The starting design is a 120-residue nanobody directed at a YqcC-like domain-containing protein from Gammaproteobacteria. Every structure and outcome described here is a computational prediction, and none has been tested by assay.

Target sequence: MNNQEVLALLDAMETELRCLNVWETCPPSSEALSSTTPFCIDTLQMSQWLQWVFMPRIRAIVEAGGVLPSGANMKPYAQEALPVDKIESEQLILLIERFDRLMQ

Starting nanobody, numbered sequentially along the chain: QVQLQESGGGLVQAGGSLRLSCAASGSGFGRLLNGWYRQAPGKQRELLASILLRGVTNYADSVKDRFTISRDNAKNTVYLQINSLKPEDTAVYYCNSLLIRSSRRRESYWGQGTQVTVSS

Folding the sequences together gives this model.
Amino acid sequence: MNNQEVLALLDAMETELRCLNVWETCPPSSEALSSTTPFCIDTLQMSQWLQWVFMPRIRAIVEAGGVLPSGANMKPYAQEALPVDKIESEQLILLIERFDRLMQ
Amino acid sequence: QVQLQESGGGLVQAGGSLRLSCAASGSGFGRLLNGWYRQAPGKQRELLASILLRGVTNYADSVKDRFTISRDNAKNTVYLQINSLKPEDTAVYYCNSLLIRSSRRRESYWGQGTQVTVSS
């Protein structure tokens, strides 16, 4: 796997979030982004966590030439959280699963 | 509304084990995420383990080989088995229960904590 593949996945995830009409133009508050719960589940929807926390972090690591984190397991959380947020997208689940596999 | 009570802490020799319990009362609503945290003096609270409603678990790297989270939904109780304890594990242990009632209503509840002290 290589940086170009990761960047392409980030682009595909942004495209899907935009198609789902959940891509935001204004960030959440600094308090919301500072949550210590997994996935900021107490302050952010899954789509917000992806846009404002996950994707910028992955992009920063790739652009710095770093190594992606290991042990990712976002798919089970997404399967529980997305229905609560009223987001229905098999494509988003597939993209999340691909990231989980890249960060095993 | 929801009250969480930790128990099972105490003083234990290095190498020993404890089983922490977190009993929930006051609500019959389901939970999306239950977690165990600890906070040592002068340090920030750290997440140790979490469990999703459907039973998928996650662990911090520092404890993944020694700690096990589990849940008994019939008793509204979450457990943390903590084995092979080290003096570095000395902290107050907190449980957390997160309920998501709708996309705009997220409620987080914390227990009062239980002290674990590990002596050498």

The nanobody sits across a loop region and a helical surface of the target. On the loop side, binder Leu32, Leu33, Leu98 and Ile100 surround target Ile41, while framework Leu47 meets target Pro38. On the helical side, CDR2 covers target Pro76 and Tyr77 and makes backbone hydrogen bonds to target Glu80. From CDR3, Arg106 hydrogen-bonds to the backbone of target Ile41 and forms a salt bridge with target Asp85. Each candidate is made from the running best and compared with it.

## Candidate 1: three leucines

With Leu32→Ile/Leu33→Asp/Leu52→Arg, the modelled interface deteriorates, and no reliable pose emerges. Binder Leu33 and Leu52 lay against nonpolar surface, at target Pro38 and Ile41 and at target Pro76 and Tyr77 respectively. Charges there would be costly to shield from water, a plausible cause, although the three changes cannot be separated.

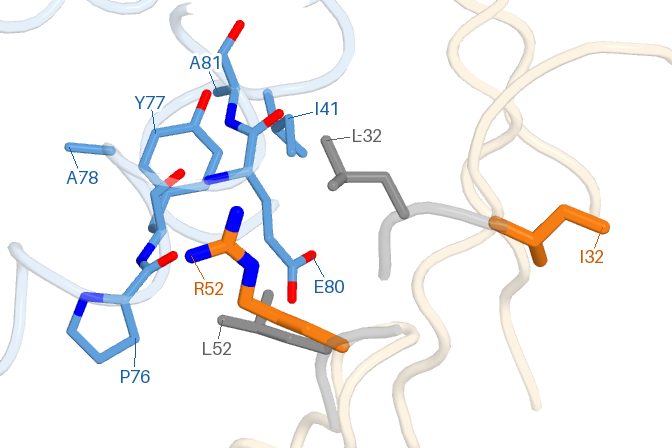
Leu52→Arg and Leu32→Ile laid onto the earlier pose near target Ile41, Tyr77 and Glu80, with old side chains gray, new ones orange and target residues blue. Dashes in these pictures mark polar contacts in a single prediction; the description keeps to bonds found in a majority of the models.

## Candidate 2: positions 33, 52 and 53

Leu33→Asn/Leu52→Ser/Leu53→Val makes the nanobody less likely to bind, by the model, and its placement is again uncertain. Asparagine and serine are uncharged but offer little nonpolar surface to replace the leucines on target Ile41 and Tyr77. Lost hydrophobic packing may therefore explain both candidates so far.

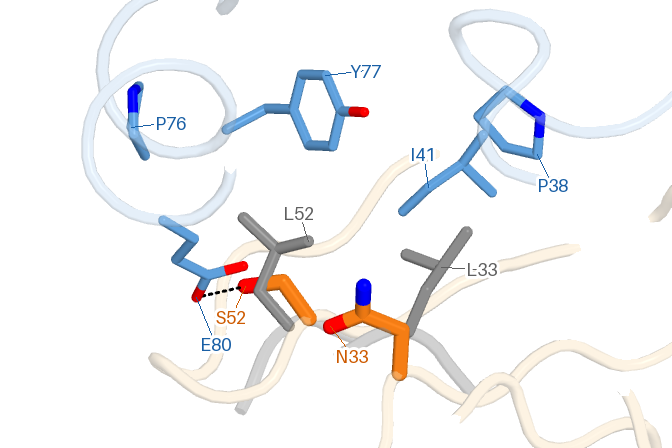
Leu52→Ser and Leu33→Asn, with target Pro38, Ile41, Pro76 and Tyr77.

## Candidate 3: positions 58, 100 and 103

The modelled interface improves with Asn58→Tyr/Ile100→Val/Ser103→Pro. Binder Asn58 had no lasting contact, whereas tyrosine, both aromatic and polar, rests on target Phe39 and hydrogen-bonds to the backbone of target Asn73. Pro103 keeps target Asp85, reaches Lys86 and adds a backbone hydrogen bond to Gln45. These gains seem to outweigh Val100 leaving target Ile41 and some lost packing at binder Leu33 and Leu52. All three changes are carried forward.

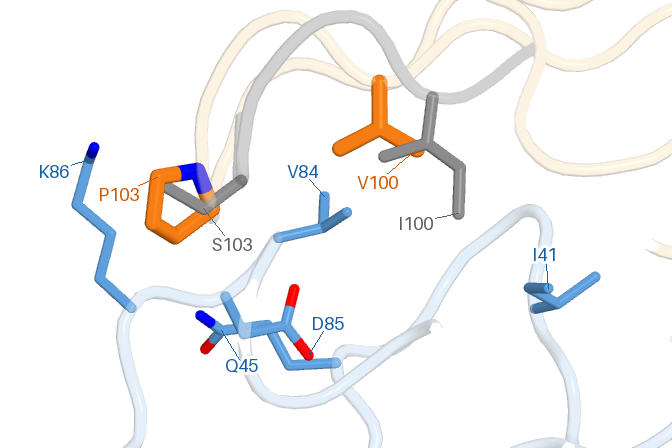
Ser103→Pro and Ile100→Val, with target Ile41, Gln45, Val84, Asp85 and Lys86.

## Candidate 4: a proline and two lysines

After Leu33→Pro/Pro103→Lys/Arg106→Lys, the modelled interface deteriorates sharply, leaving no dependable pose. Lysine retains the charge of binder Arg106 but lacks the broad guanidinium group that can engage target Asp85 and nearby backbone together. Proline may also distort CDR1, so the cause remains open.

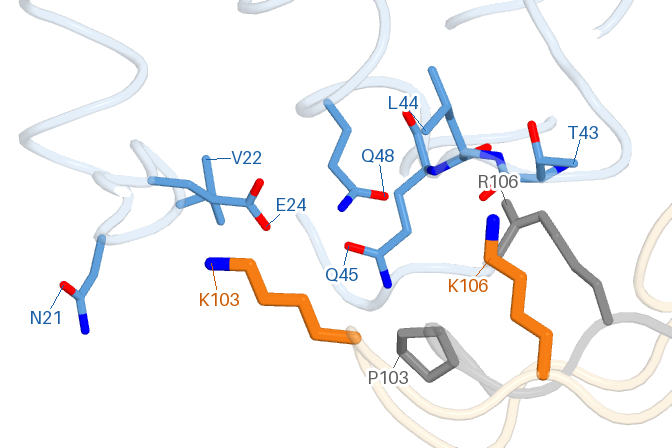
Arg106→Lys and Pro103→Lys, with target Glu24, Thr43, Leu44 and Gln45.

## Candidate 5: positions 33, 56 and 102

Leu33→Val/Val56→Thr/Ser102→Phe is less likely to bind, by the model. Binder Val33 and Thr56 still meet target Ile41 and Pro76, and Phe102 only grazes target Lys86. Its neighbour Pro103, however, loses target Gln45, Asp85 and Lys86, suggesting that the tip of CDR3 has shifted.

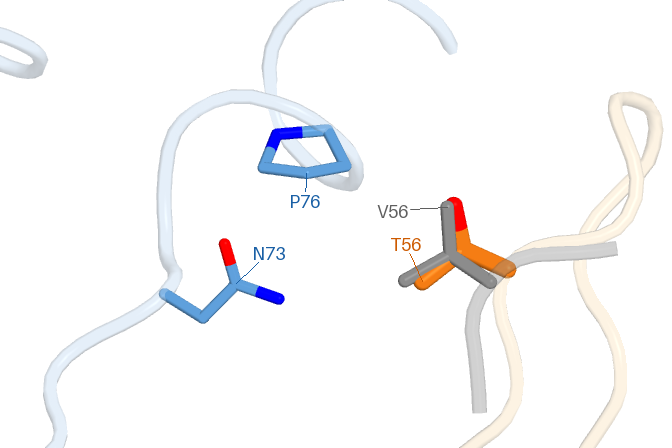
Val56→Thr, with target Asn73 and Pro76.

## Candidate 6: positions 56, 58 and 108

Val56→Ala/Tyr58→Asn/Ser108→Thr leaves the modelled interface about as good as before. Binder position 58 gives up target Phe39 and Asn73 for Pro38, while Ala56 keeps target Pro76 and gains a backbone hydrogen bond to Glu80. Thr108 scarcely reaches target Asp42. Gains and losses may cancel, and the running best stands.

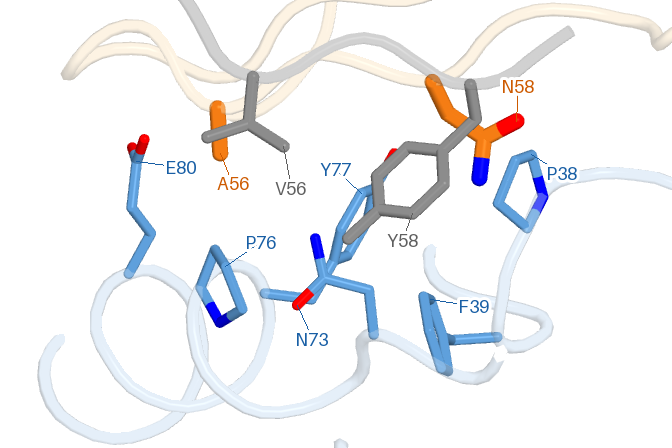
Tyr58→Asn and Val56→Ala, with target Pro38, Phe39, Asn73, Pro76 and Glu80.

## Candidate 7: positions 50, 103 and 106

By the model, Ser50→Pro/Pro103→Gln/Arg106→Asp is far less likely to bind, and the complex has no settled pose. Aspartate at binder position 106 would face target Asp42 and Asp85, replacing a salt bridge with repulsion. That is a likely contributor, though proline could also disturb the strand leading into CDR2.

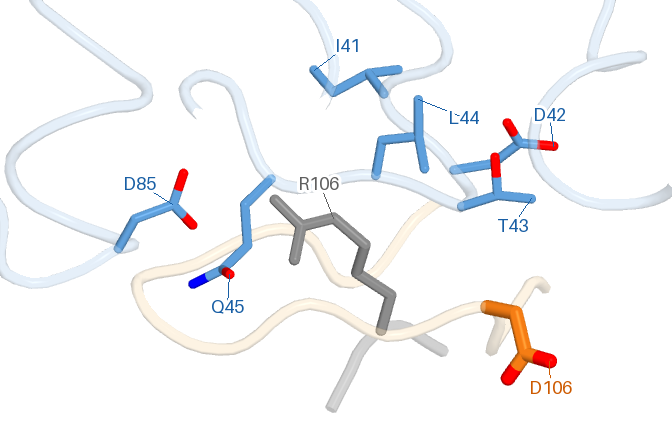
Arg106→Asp laid onto the earlier pose, with target Ile41, Asp42, Leu44 and Asp85.

## Candidate 8: position 54

With Arg54→Leu alone, the modelled interface deteriorates and the pose becomes unreliable. Binder Arg54 lay along target Glu80 and made a backbone hydrogen bond to it. Leucine could in principle keep that bond, so the side chain probably matters, perhaps through its positive charge beside the glutamate.

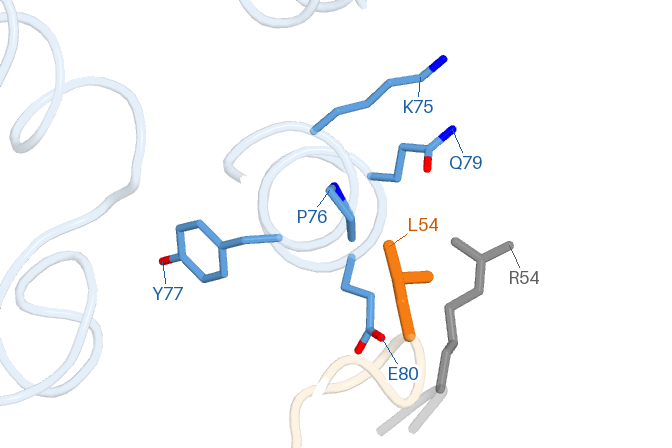
Arg54→Leu laid onto the earlier pose, with target Lys75, Gln79 and Glu80.

## Candidate 9: positions 34, 53 and 56

Asn34→Met/Leu53→Arg/Val56→Ala is more likely to bind, by the model, and becomes the running best. Binder Met34 makes no lasting target contact, and Arg53 only brushes target Glu80, though its charge suits that neighbour. Ala56 stays on target Pro76, while binder Leu33 and Leu52 regain target Pro38 and Pro76. The smaller alanine may let the nanobody sit closer, but no change is isolated.

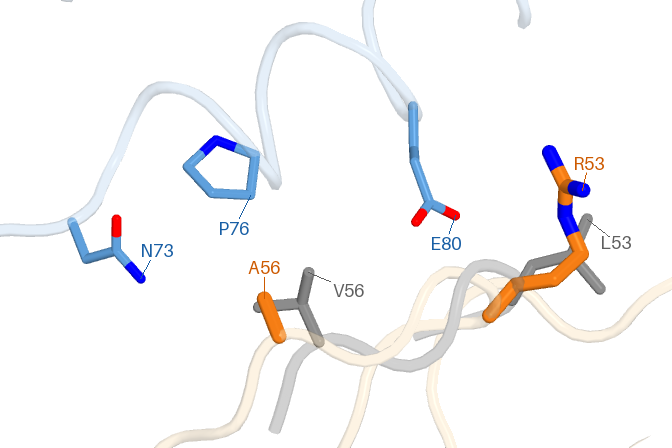
Val56→Ala and Leu53→Arg, with target Asn73, Pro76 and Glu80.

## Candidate 10: position 33

Leu33→Arg causes the modelled interface to deteriorate. The arginine still touches target Ile41 but loses Pro38, and binder Leu32, Leu52 and Tyr58 lose target Glu80, Pro76 and Phe39 respectively. A long, charged side chain at this nonpolar site seems to unsettle the surrounding packing.

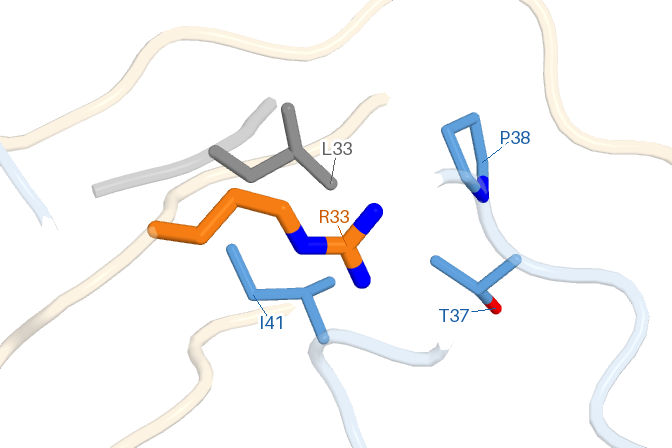
Leu33→Arg, with target Thr37, Pro38 and Ile41.

## Candidate 11: position 52

Leu52→Trp makes binding much less likely, by the model. The indole keeps target Tyr77 and reaches Phe39, Ile41 and Glu80, but leaves Pro76. Binder Tyr58 meanwhile loses both target Phe39 and Asn73. The larger ring apparently gains its contacts by crowding out a neighbour.

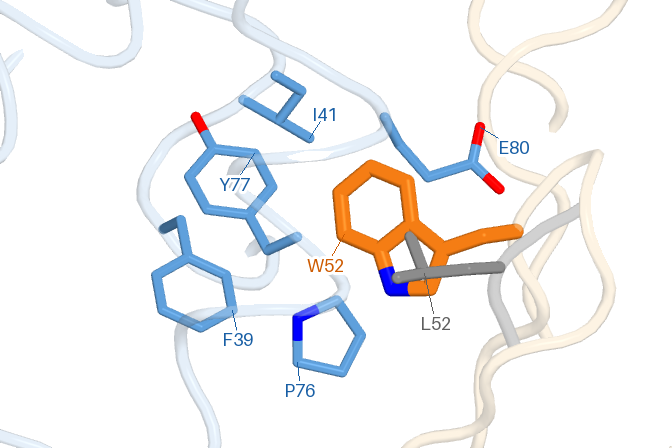
Leu52→Trp, with target Phe39, Ile41, Pro76, Tyr77 and Glu80.

## Candidate 12: position 28

Under Gly28→Thr the modelled interface improves, and the change is kept. Neither residue holds a steady contact with the target, so direct interactions do not explain the gain. Replacing a flexible glycine may help to set the shape of CDR1.

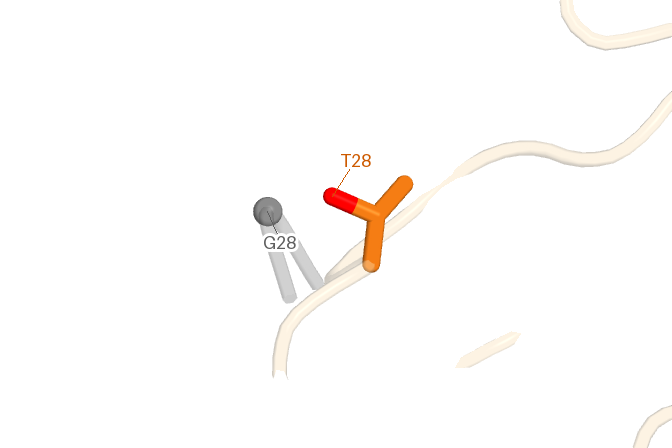
Gly28→Thr, with the old binder laid onto the new pose and no target residue close enough to be drawn.

## Candidate 13: position 33 with Thr28 present

When Leu33→Arg is made on the new running best, the modelled interface deteriorates severely. Position 33 again loses target Pro38, and binder Leu52 leaves target Pro76. Binder Tyr58 now loses its hydrogen bond to target Asn73 as well as Phe39. A new backbone hydrogen bond from binder Gly55 to target Glu80 evidently does not compensate.

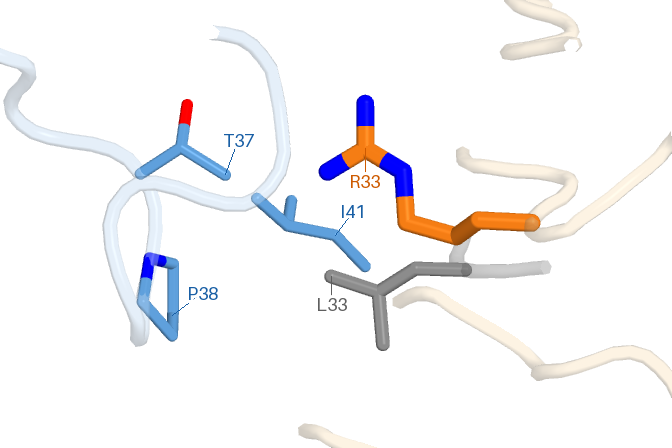
Leu33→Arg in the Thr28 design, with target Thr37, Pro38 and Ile41.

## Candidate 14: position 53

Arg53→Pro is less likely to bind, by the model. In the running best, binder Arg53 now forms a salt bridge with target Glu80, which proline can only lean against. Binder Arg54 takes over the bridge, but Leu98 loses target Thr37. The reduced charge or a more constrained CDR2 backbone could be responsible.

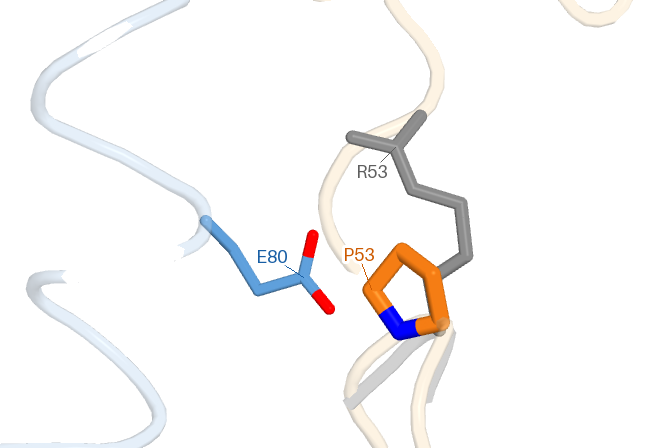
Arg53→Pro, with target Glu80.

## Candidate 15: position 56

The modelled interface deteriorates markedly with Ala56→Ile. Isoleucine still touches target Pro76, but binder Arg53 loses its salt bridge to target Glu80, and Arg106 its hydrogen bond to the backbone of target Leu44. Valine was tolerated in earlier designs, but here a larger branched side chain appears to shift the whole nanobody.

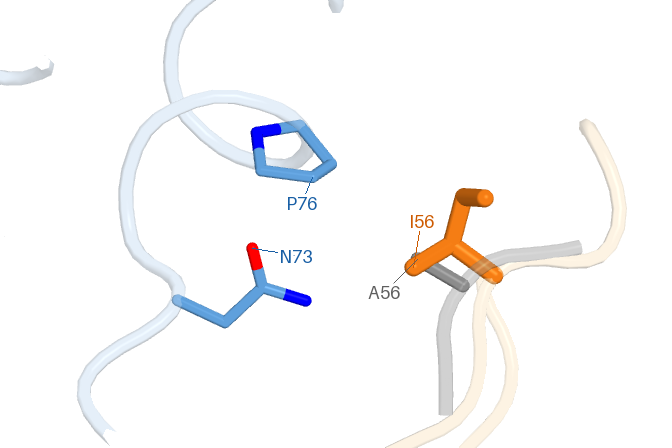
Ala56→Ile, with target Asn73 and Pro76.

## Candidate 16: positions 53, 102 and 106

Arg53→Asn/Ser102→Asn/Arg106→Leu is far less likely to bind, by the model. Binder Asn53 offers target Glu80 a backbone hydrogen bond in place of the salt bridge, and Asn102 makes no lasting contact. Leu106 retains only target Asp42, losing the Asp85 salt bridge and the bonds to the target backbone. Removing both arginines from an acidic surface probably explains much of the decline.

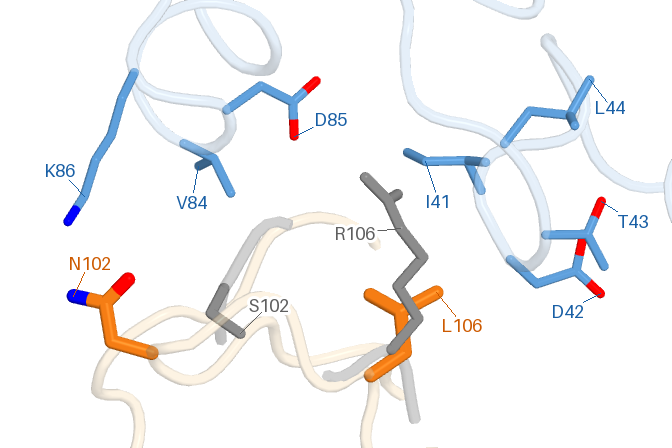
Arg106→Leu and Ser102→Asn, with target Ile41, Asp42, Leu44 and Asp85.

## What the target favors

The best design overall is candidate 12, carrying Gly28→Thr/Asn34→Met/Leu53→Arg/Val56→Ala/Asn58→Tyr/Ile100→Val/Ser103→Pro. By the model, it is far more likely to bind than the starting design, and its interface is predicted with confidence.

Final sequence: QVQLQESGGGLVQAGGSLRLSCAASGSTFGRLLMGWYRQAPGKQRELLASILRRGATYYADSVKDRFTISRDNAKNTVYLQINSLKPEDTAVYYCNSLLVRSPRRRESYWGQGTQVTVSS

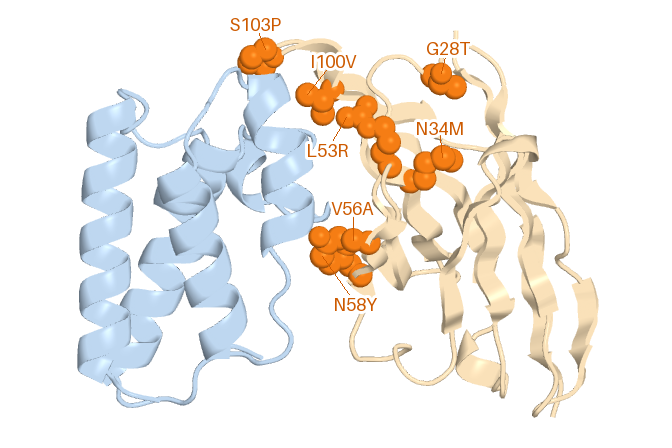
The whole final complex, with the target pale blue, the binder pale orange and side chains that differ from the start as orange spheres.

The predictions favor a closely fitted nonpolar centre. Binder Leu32, Leu33, Leu98 and Val100 enclose target Ile41, Leu33 and Leu47 cover target Pro38, and Leu52 lies on target Pro76 and Tyr77. Beside them, a small residue suits binder position 56, and Tyr58 fits against target Phe39 and Asn73, although its benefit is never isolated.

Around this centre, the predictions favor arginine at binder positions 53 and 54, facing target Glu80, and at 106, spanning target Asp85 and the backbone of Ile41 and Leu44. Every candidate replacing Arg106 fares far worse, though always with other changes present. Binder Pro103 sits against target Gln45 and Asp85, and Thr28 helps without steady contact. The changes to avoid are charged or small polar residues at binder positions 33 and 52, added bulk at 52 and 56, and loss of the arginines that face the target's acidic side chains.